Designing an antibody against a glutathione S-transferase N-terminal domain

The target is a glutathione S-transferase N-terminal domain-containing protein from Pseudomonadota.

Target sequence: MMKRLQEWLDAMRERAGAPARSPSEQAEAKRRARGLTLYYRLTCPFCIKVFITLRRLNVQVERRNITTEADARRELLAEGGRQMVPCLRIDEAGKTRWLYESDDIIAYLEKRFRPGA

Starting antibody Fv, each chain numbered sequentially: VH: EVQLQESGPSLVKPSQTLSLTCSVTGDSIDLFLWSWIRKFPGNKLEYMGYISFDGTTYYHPSLKSRISITRDTSKNQYYLQLNSVTTEDTATYYCASNWDGVWGAGTTVTVSS VL: DIVLTQSPATLSVTPGDSVSLSCRASQSLEWGLHWYQQKSHESPRLLIKYISMLDSGIPSRFSGSGSGTDFTLSINSVETEDFGMYFCQQRYNPPFTFGGGTKLEIK

Co-folded model of the target and the binder:
């Protein structure tokens, strides 16, 4: 797992770049990012995988660092159910969903923000 | 492959500011963490701080009042400023990629009258 | 700060010996322990990341193990090029502190 993760990160490093967007497209991306919160640790390699994905999609989401923010760490455990990162909190239509596992988070973000989706 | 190279003065007088540049090739400093580390005489390594991919910084508490780490993403460079140096700041200074674990060659800075 | 205590401070061996270097942390690190080699007049070289993952290009005679607070770098059949300093670094909580080092020297 760690070796496969390393190989993925090395391959994506050379392709990391933000797509160009018109002002109206960027405003739409911001609206679609509302209600998304990423819980993370800065040096966690699976969190870095999600950061690279967000950069490739040119998307910014609310971020909570569980190393430095004790309230974020407590919330992740109490509300999300596990003190594990990365975790994406998704608030939509008055409901909250807690999505763990970097591959699942990446699939969600790509589906939500992929151009032409 | 990531390569890092430090540049700056080798001699700084006490009470002055030490300024160093890290030039990075083979990767963008818009990703991961980019660190400054120093090695004192006697082989003691001290982690000084980092600048992250989004520009946020971390500084060792013992240096927090005197240290600044900044970057210029258009030049793919990041910088160390250490104010009010004393002879105790004499060390070899390294920049390093946190993710890749690659270090620059190091630059020895002597603080002396 | 998380304190890393390396032992022994010096390890004298003959090429061909197998050795283990210890790094003990003042608190649990989970996954955030790396090992570096530094030879005279060179910058540190990453050997092992995340406790046990061998960095690209590092010979397979190097291996890392451990969990919690106790970590080990092992060198199977030391070669003459392996002599030098070895440092552990924790990457779990900043500041990302280093151990005091173990000097591997020829007997």

Every structure and binding outcome here comes from prediction, and none has been measured.

The first trial makes light-chain W31N and Y50N, trading two aromatics for small amides. The starting design has no reliable pose, so the old residues have no assignable contacts. Predicted affinity decreases. The variant cannot be placed with confidence either, leaving the cause unclear.

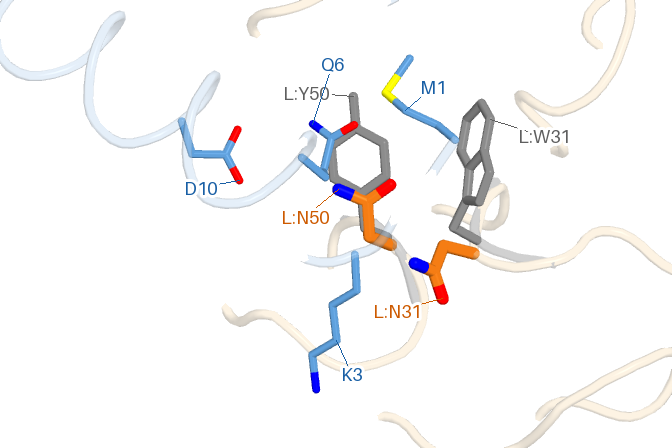
Light-chain W31N and Y50N near target M1, K3, Q6 and D10, with the old binder laid onto the new pose (old side chains gray, new ones orange, target residues blue). Each close-up shows one of several predicted models, with close polar atoms joined by dashes; the discussion ignores those that don't recur across predictions.

Again from the start, trial 2 combines heavy-chain S52R with light-chain N93F and F96R, all without known contacts. The result is a decrease in predicted affinity. No dependable pose emerges to explain it, and the starting design remains the current lead.

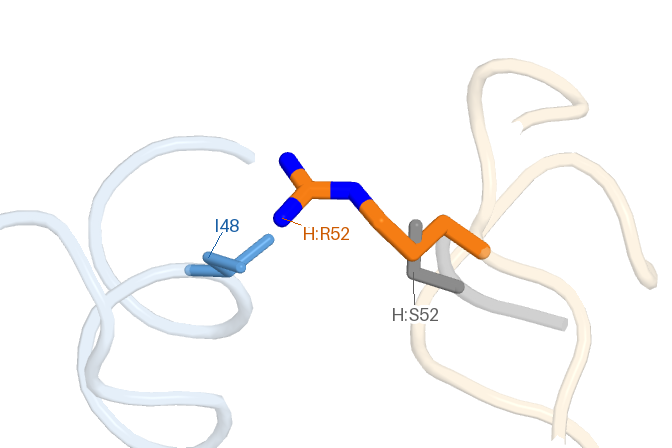
Heavy-chain S52R near target I48, with the old binder laid onto the new pose.

Trial 3 swaps one aromatic for another in each CDR3, with heavy-chain W99Y and light-chain Y92W. Predicted affinity increases, and this becomes the current lead. There is now a credible pose: heavy-chain Y99 hydrogen-bonds to target Q6 and D10 and rests against L9, R13 and I48. Light-chain W92 lies against target R41 and hydrogen-bonds to it through the backbone. Both rings suit surfaces that mix polar groups with hydrocarbon, though their contributions cannot be separated.

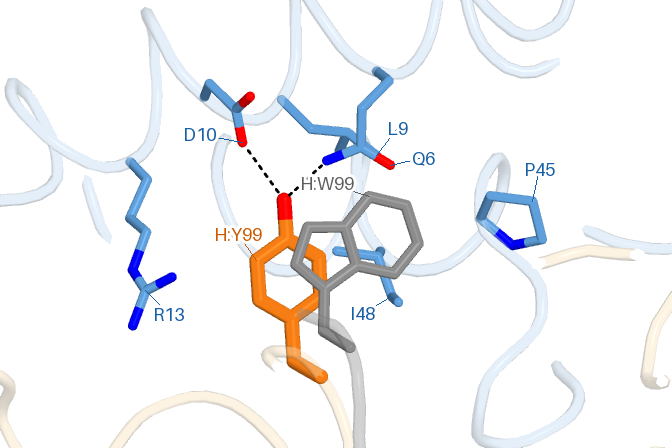
Heavy-chain W99Y with target Q6, L9, D10, R13, P45 and I48.

Next come heavy-chain S28G, L33I and Y50Q. S28 only grazes target R55, while L33 and Y50 both press against target L42. Predicted affinity decreases sharply, and the pose becomes unreliable. Reshaping two hydrophobic neighbors of target L42 at once is a plausible cause.

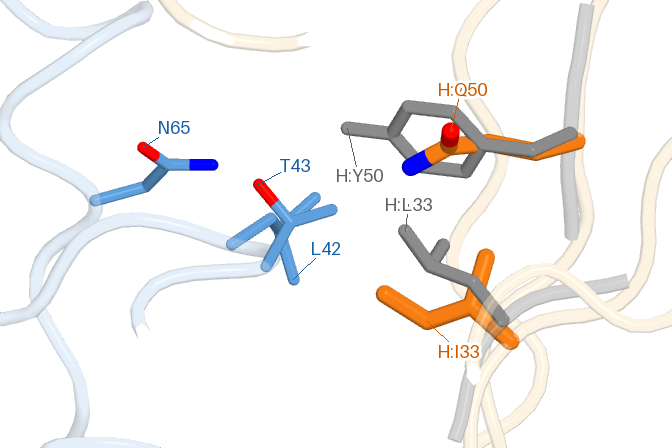
Heavy-chain L33I and Y50Q near target L42, T43 and N65, with the variant laid onto the earlier design's pose.

Trial 5 pairs heavy-chain L33I and D100L with light-chain F96G. In that order, the old residues touch target L42, form a salt bridge with target R13, and contact target T43. A large decrease in predicted affinity follows, with no trustworthy pose. Replacing phenylalanine with glycine could leave a cavity, but the other mutations may share the blame.

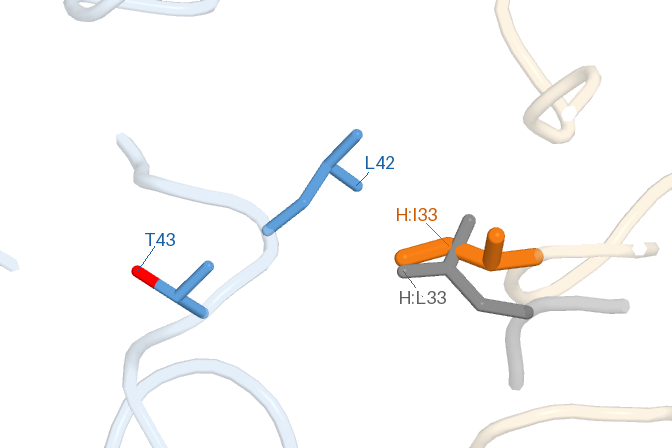
Heavy-chain L33I with target L42 and T43.

Heavy-chain D30G and D100N, in trial 6, neutralize aspartates that pair with target R55 and R13, respectively. Predicted affinity decreases and the pose is again uncertain. Giving up both charge pairs with little to replace them may be the cost.

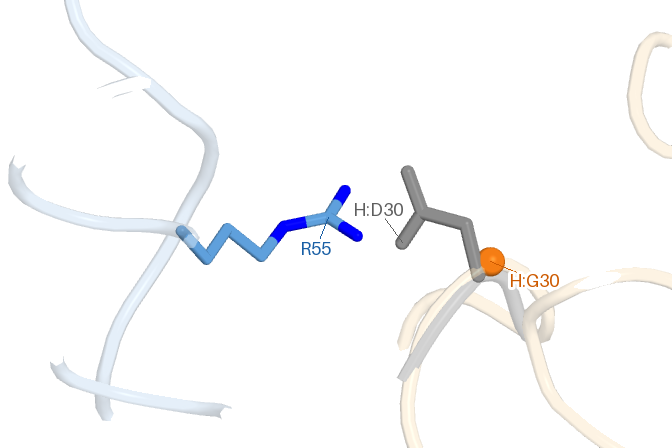
Heavy-chain D30G with target R55.

Trial 7 makes heavy-chain D100W, at the partner of target R13, and light-chain W31T, at a ring covering target T43, C44 and P45. Predicted affinity decreases steeply, leaving no pose to inspect. Threonine probably cannot cover that loop as tryptophan does, though the added heavy-chain bulk could also matter.

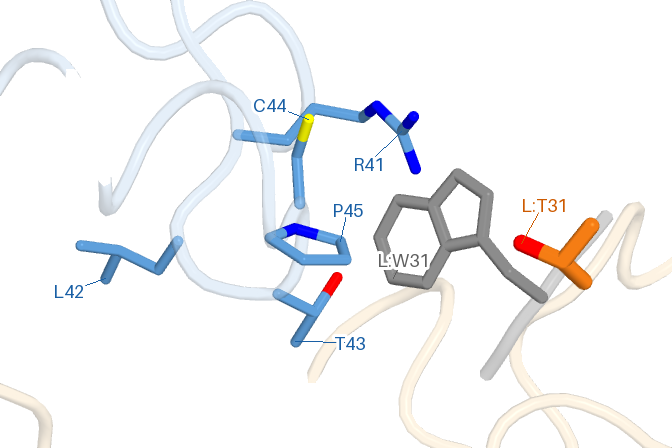
Light-chain W31T with target R41, L42, T43, C44 and P45.

Trial 8 brings heavy-chain L31F and F53D together with light-chain L29V. Heavy-chain L31 touches target I52 and R55, F53 lies against target F51 and R63, and light-chain L29 has no consistent contact. Predicted affinity increases, so all three mutations join the current lead.

Heavy-chain F31 keeps the leucine's partners with a broader surface, and D53 forms a salt bridge with target R63, a likely source of the gain. Light-chain V29 still makes no lasting contact. Elsewhere on the heavy chain, D27 takes over the bridge to target R55 from D30, F32 leaves target R13, and Y99 loses its hydrogen bond to target Q6.

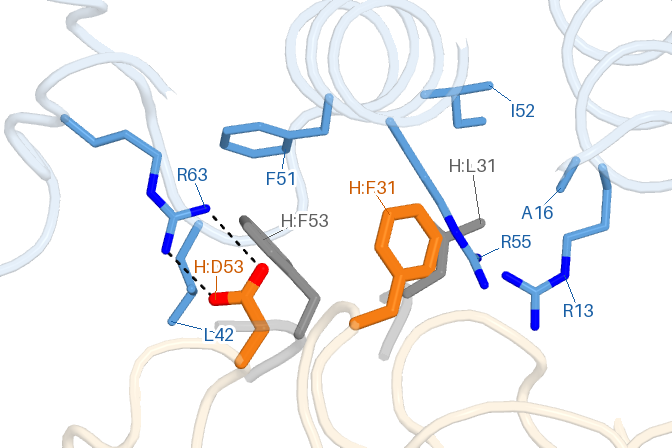
Heavy-chain L31F and F53D with target R13, A16, L42, F51, I52, R55 and R63.

In trial 9, heavy-chain D100Y replaces the aspartate bridging to target R13, and light-chain P94L replaces a proline touching target T67. An increase in predicted affinity makes this the current lead. Heavy-chain Y100 lies against target R13, light-chain L94 reaches target L42, and light-chain M53 gains contact with target L5. Added hydrophobic contact may offset the lost charge pair. That bridge is evidently dispensable here, so its loss alone may not explain the earlier variants at heavy-chain 100.

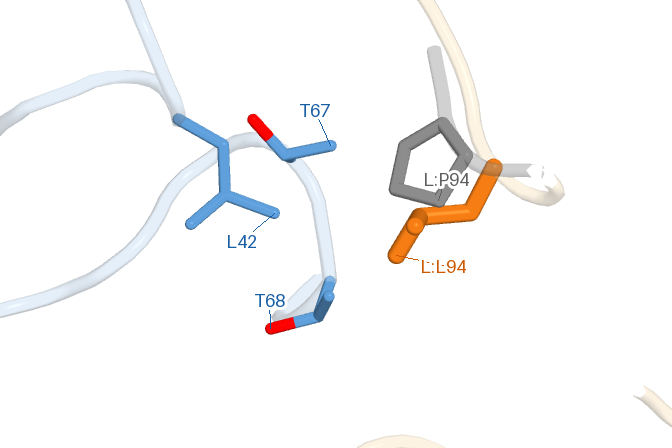
Light-chain P94L with target L42, T67 and T68.

Trial 10 tests heavy-chain F31G and L33M with light-chain M53F. F31 sits against target F51, I52 and R55, L33 against target L42, and M53 against target M2, L5 and Q6. Predicted affinity decreases by a wide margin, and confidence in the pose is lost. Stripping the ring from heavy-chain 31 is an obvious suspect, but three packing sites change together.

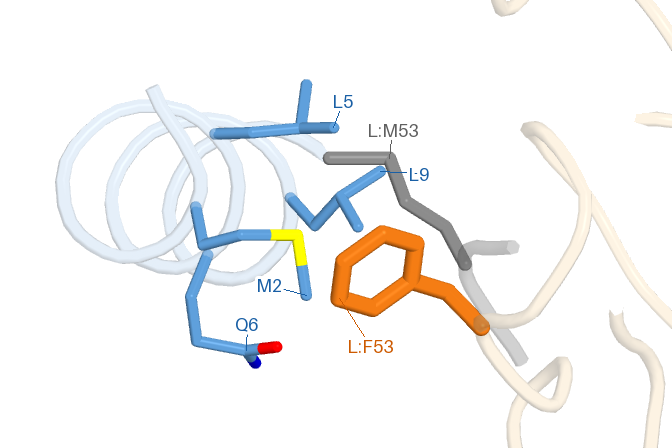
Light-chain M53F with target M2, L5, Q6 and L9.

Heavy-chain L33A and light-chain Y50M make up trial 11. The leucine contacts target L42, while the tyrosine touches target M2 and P45 and hydrogen-bonds to the backbone of T43. The decrease in predicted affinity is large, and no convincing pose remains. Alanine has less reach than leucine and methionine lacks tyrosine's hydroxyl, so both could weaken the hold on this target loop.

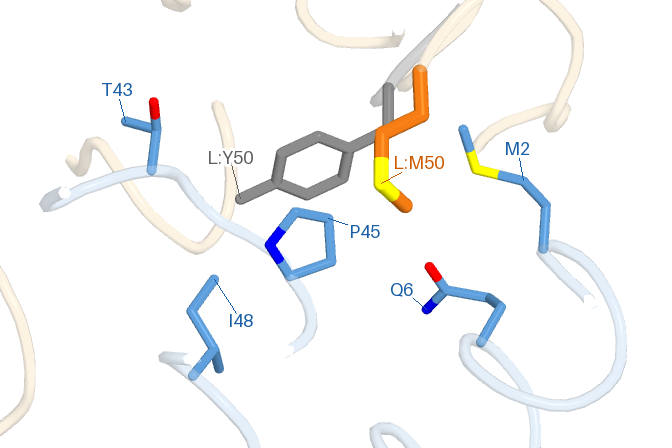
Light-chain Y50M with target M2, Q6, T43, P45 and I48.

Trial 12 combines heavy-chain D54E with light-chain R91G and N93D. D54 pairs with target R63, R91 touches target T43 and makes a backbone hydrogen bond to it, and N93 hydrogen-bonds to target R41. Predicted affinity increases, and the current lead takes all three.

The longer heavy-chain E54 keeps its salt bridge and also lies along target R63. Light-chain G91 retains the backbone bond, D93 only brushes target R41 and T67, and D55 gains a bridge to target R13. A more negative binder plausibly suits this arginine-rich surface.

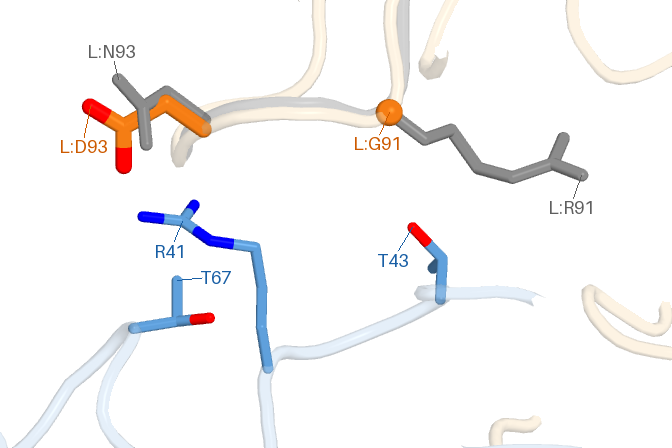
Light-chain R91G and N93D with target R41, T43 and T67.

Trial 13 makes heavy-chain Y50M and light-chain L94S. Both old residues touch target L42, and L94 also meets target T67. Predicted affinity decreases. Heavy-chain M50 hardly reaches target L42, light-chain S94 skims target T67 and T68, and the light-chain D55 bridge disappears. Heavy-chain Y58 picks up target L42, N65 and T68, but apparently cannot compensate for the thinner packing around L42.

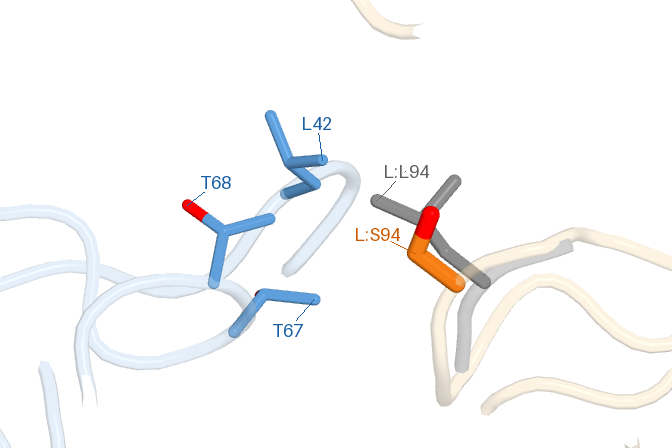
Light-chain L94S with target L42, T67 and T68.

Heavy-chain Y99Q and light-chain L54Q follow in trial 14. Y99 now rests on target I48 and I52, and L54 makes a backbone hydrogen bond to target Q6. Here predicted affinity decreases. Heavy-chain Q99 finds no stable contact, and light-chain Q54 only grazes target Q6. A flexible amide is probably a poor substitute for a ring against two isoleucines, though the lost hydrogen bond may contribute.

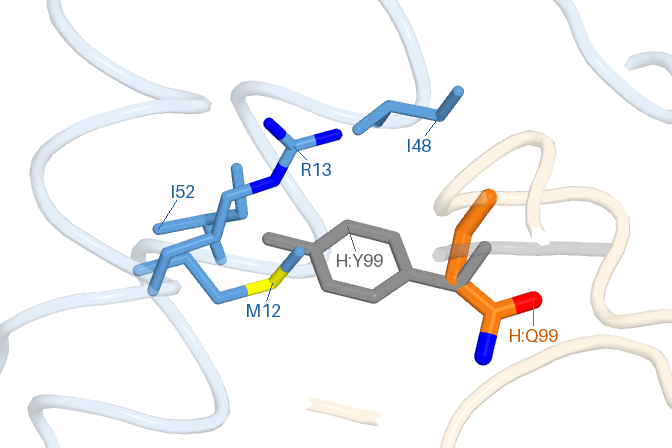
Heavy-chain Y99Q with target M12, R13, I48 and I52.

Trial 15 makes light-chain D55E and L94V, where D55 bridges to target R13 and L94 touches target L42 and T67. Predicted affinity is essentially unchanged, and the current lead stays. E55 makes only glancing contact with target R13, and V94 keeps only target T67. Neither lost contact seems essential, which points toward heavy-chain Y50M or the polar serine as the trouble in trial 13.

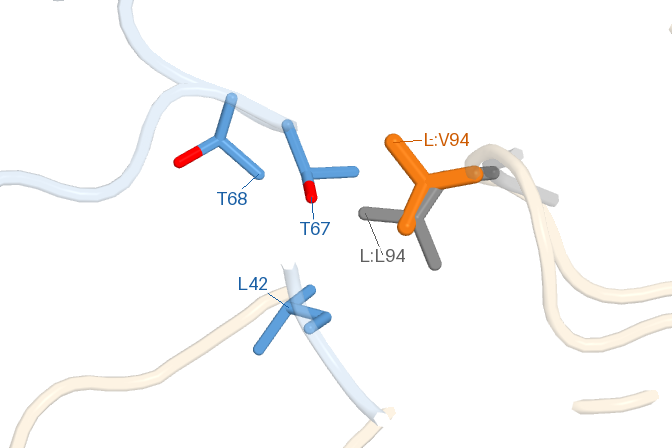
Light-chain L94V with target L42, T67 and T68.

The best design is the one from trial 12, with a confidently modelled interface and far higher predicted affinity than the start. It carries heavy-chain L31F, F53D, D54E, W99Y and D100Y, and light-chain L29V, R91G, Y92W, N93D and P94L.

Final sequence: VH: EVQLQESGPSLVKPSQTLSLTCSVTGDSIDFFLWSWIRKFPGNKLEYMGYISDEGTTYYHPSLKSRISITRDTSKNQYYLQLNSVTTEDTATYYCASNYYGVWGAGTTVTVSS VL: DIVLTQSPATLSVTPGDSVSLSCRASQSVEWGLHWYQQKSHESPRLLIKYISMLDSGIPSRFSGSGSGTDFTLSINSVETEDFGMYFCQQGWDLPFTFGGGTKLEIK

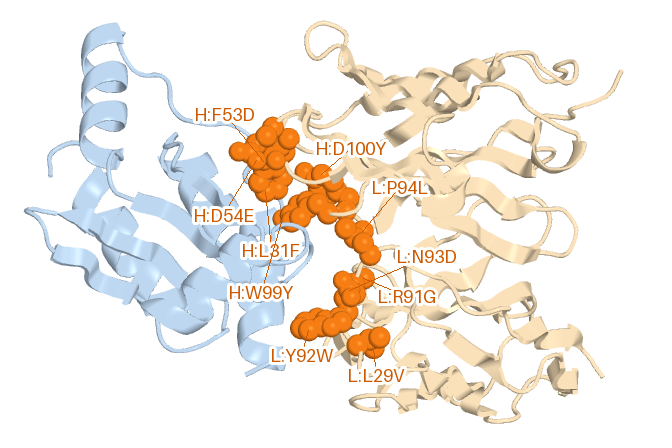
The final complex, with the target pale blue, the binder pale orange and side chains that differ from the start as orange spheres.

The predictions favor hydrophobic cover for the target's R41 to P45 loop. Heavy-chain L33 and Y50 and light-chain F96 surround target L42, with light-chain 94 accepting leucine or valine. Light-chain Y50, G91 and W92 add hydrogen bonds involving backbone atoms. On the target's helices, the models favor aromatics at heavy-chain 31, 32 and 99 against I48, F51 and I52, and light-chain M53 against M2, L5 and Q6.

For the target's arginines, the predictions favor acids or rings: heavy-chain D27 at R55, heavy-chain D53 and E54 at R63, and heavy-chain Y100 with light-chain D55 at R13. Light-chain K49 still places a like charge near target R13, and added positive charge looks unpromising. The changes to avoid are shrinking the contacting aromatics and replacing heavy-chain L33. Every variant that altered that leucine had much lower predicted affinity, although none changed it alone.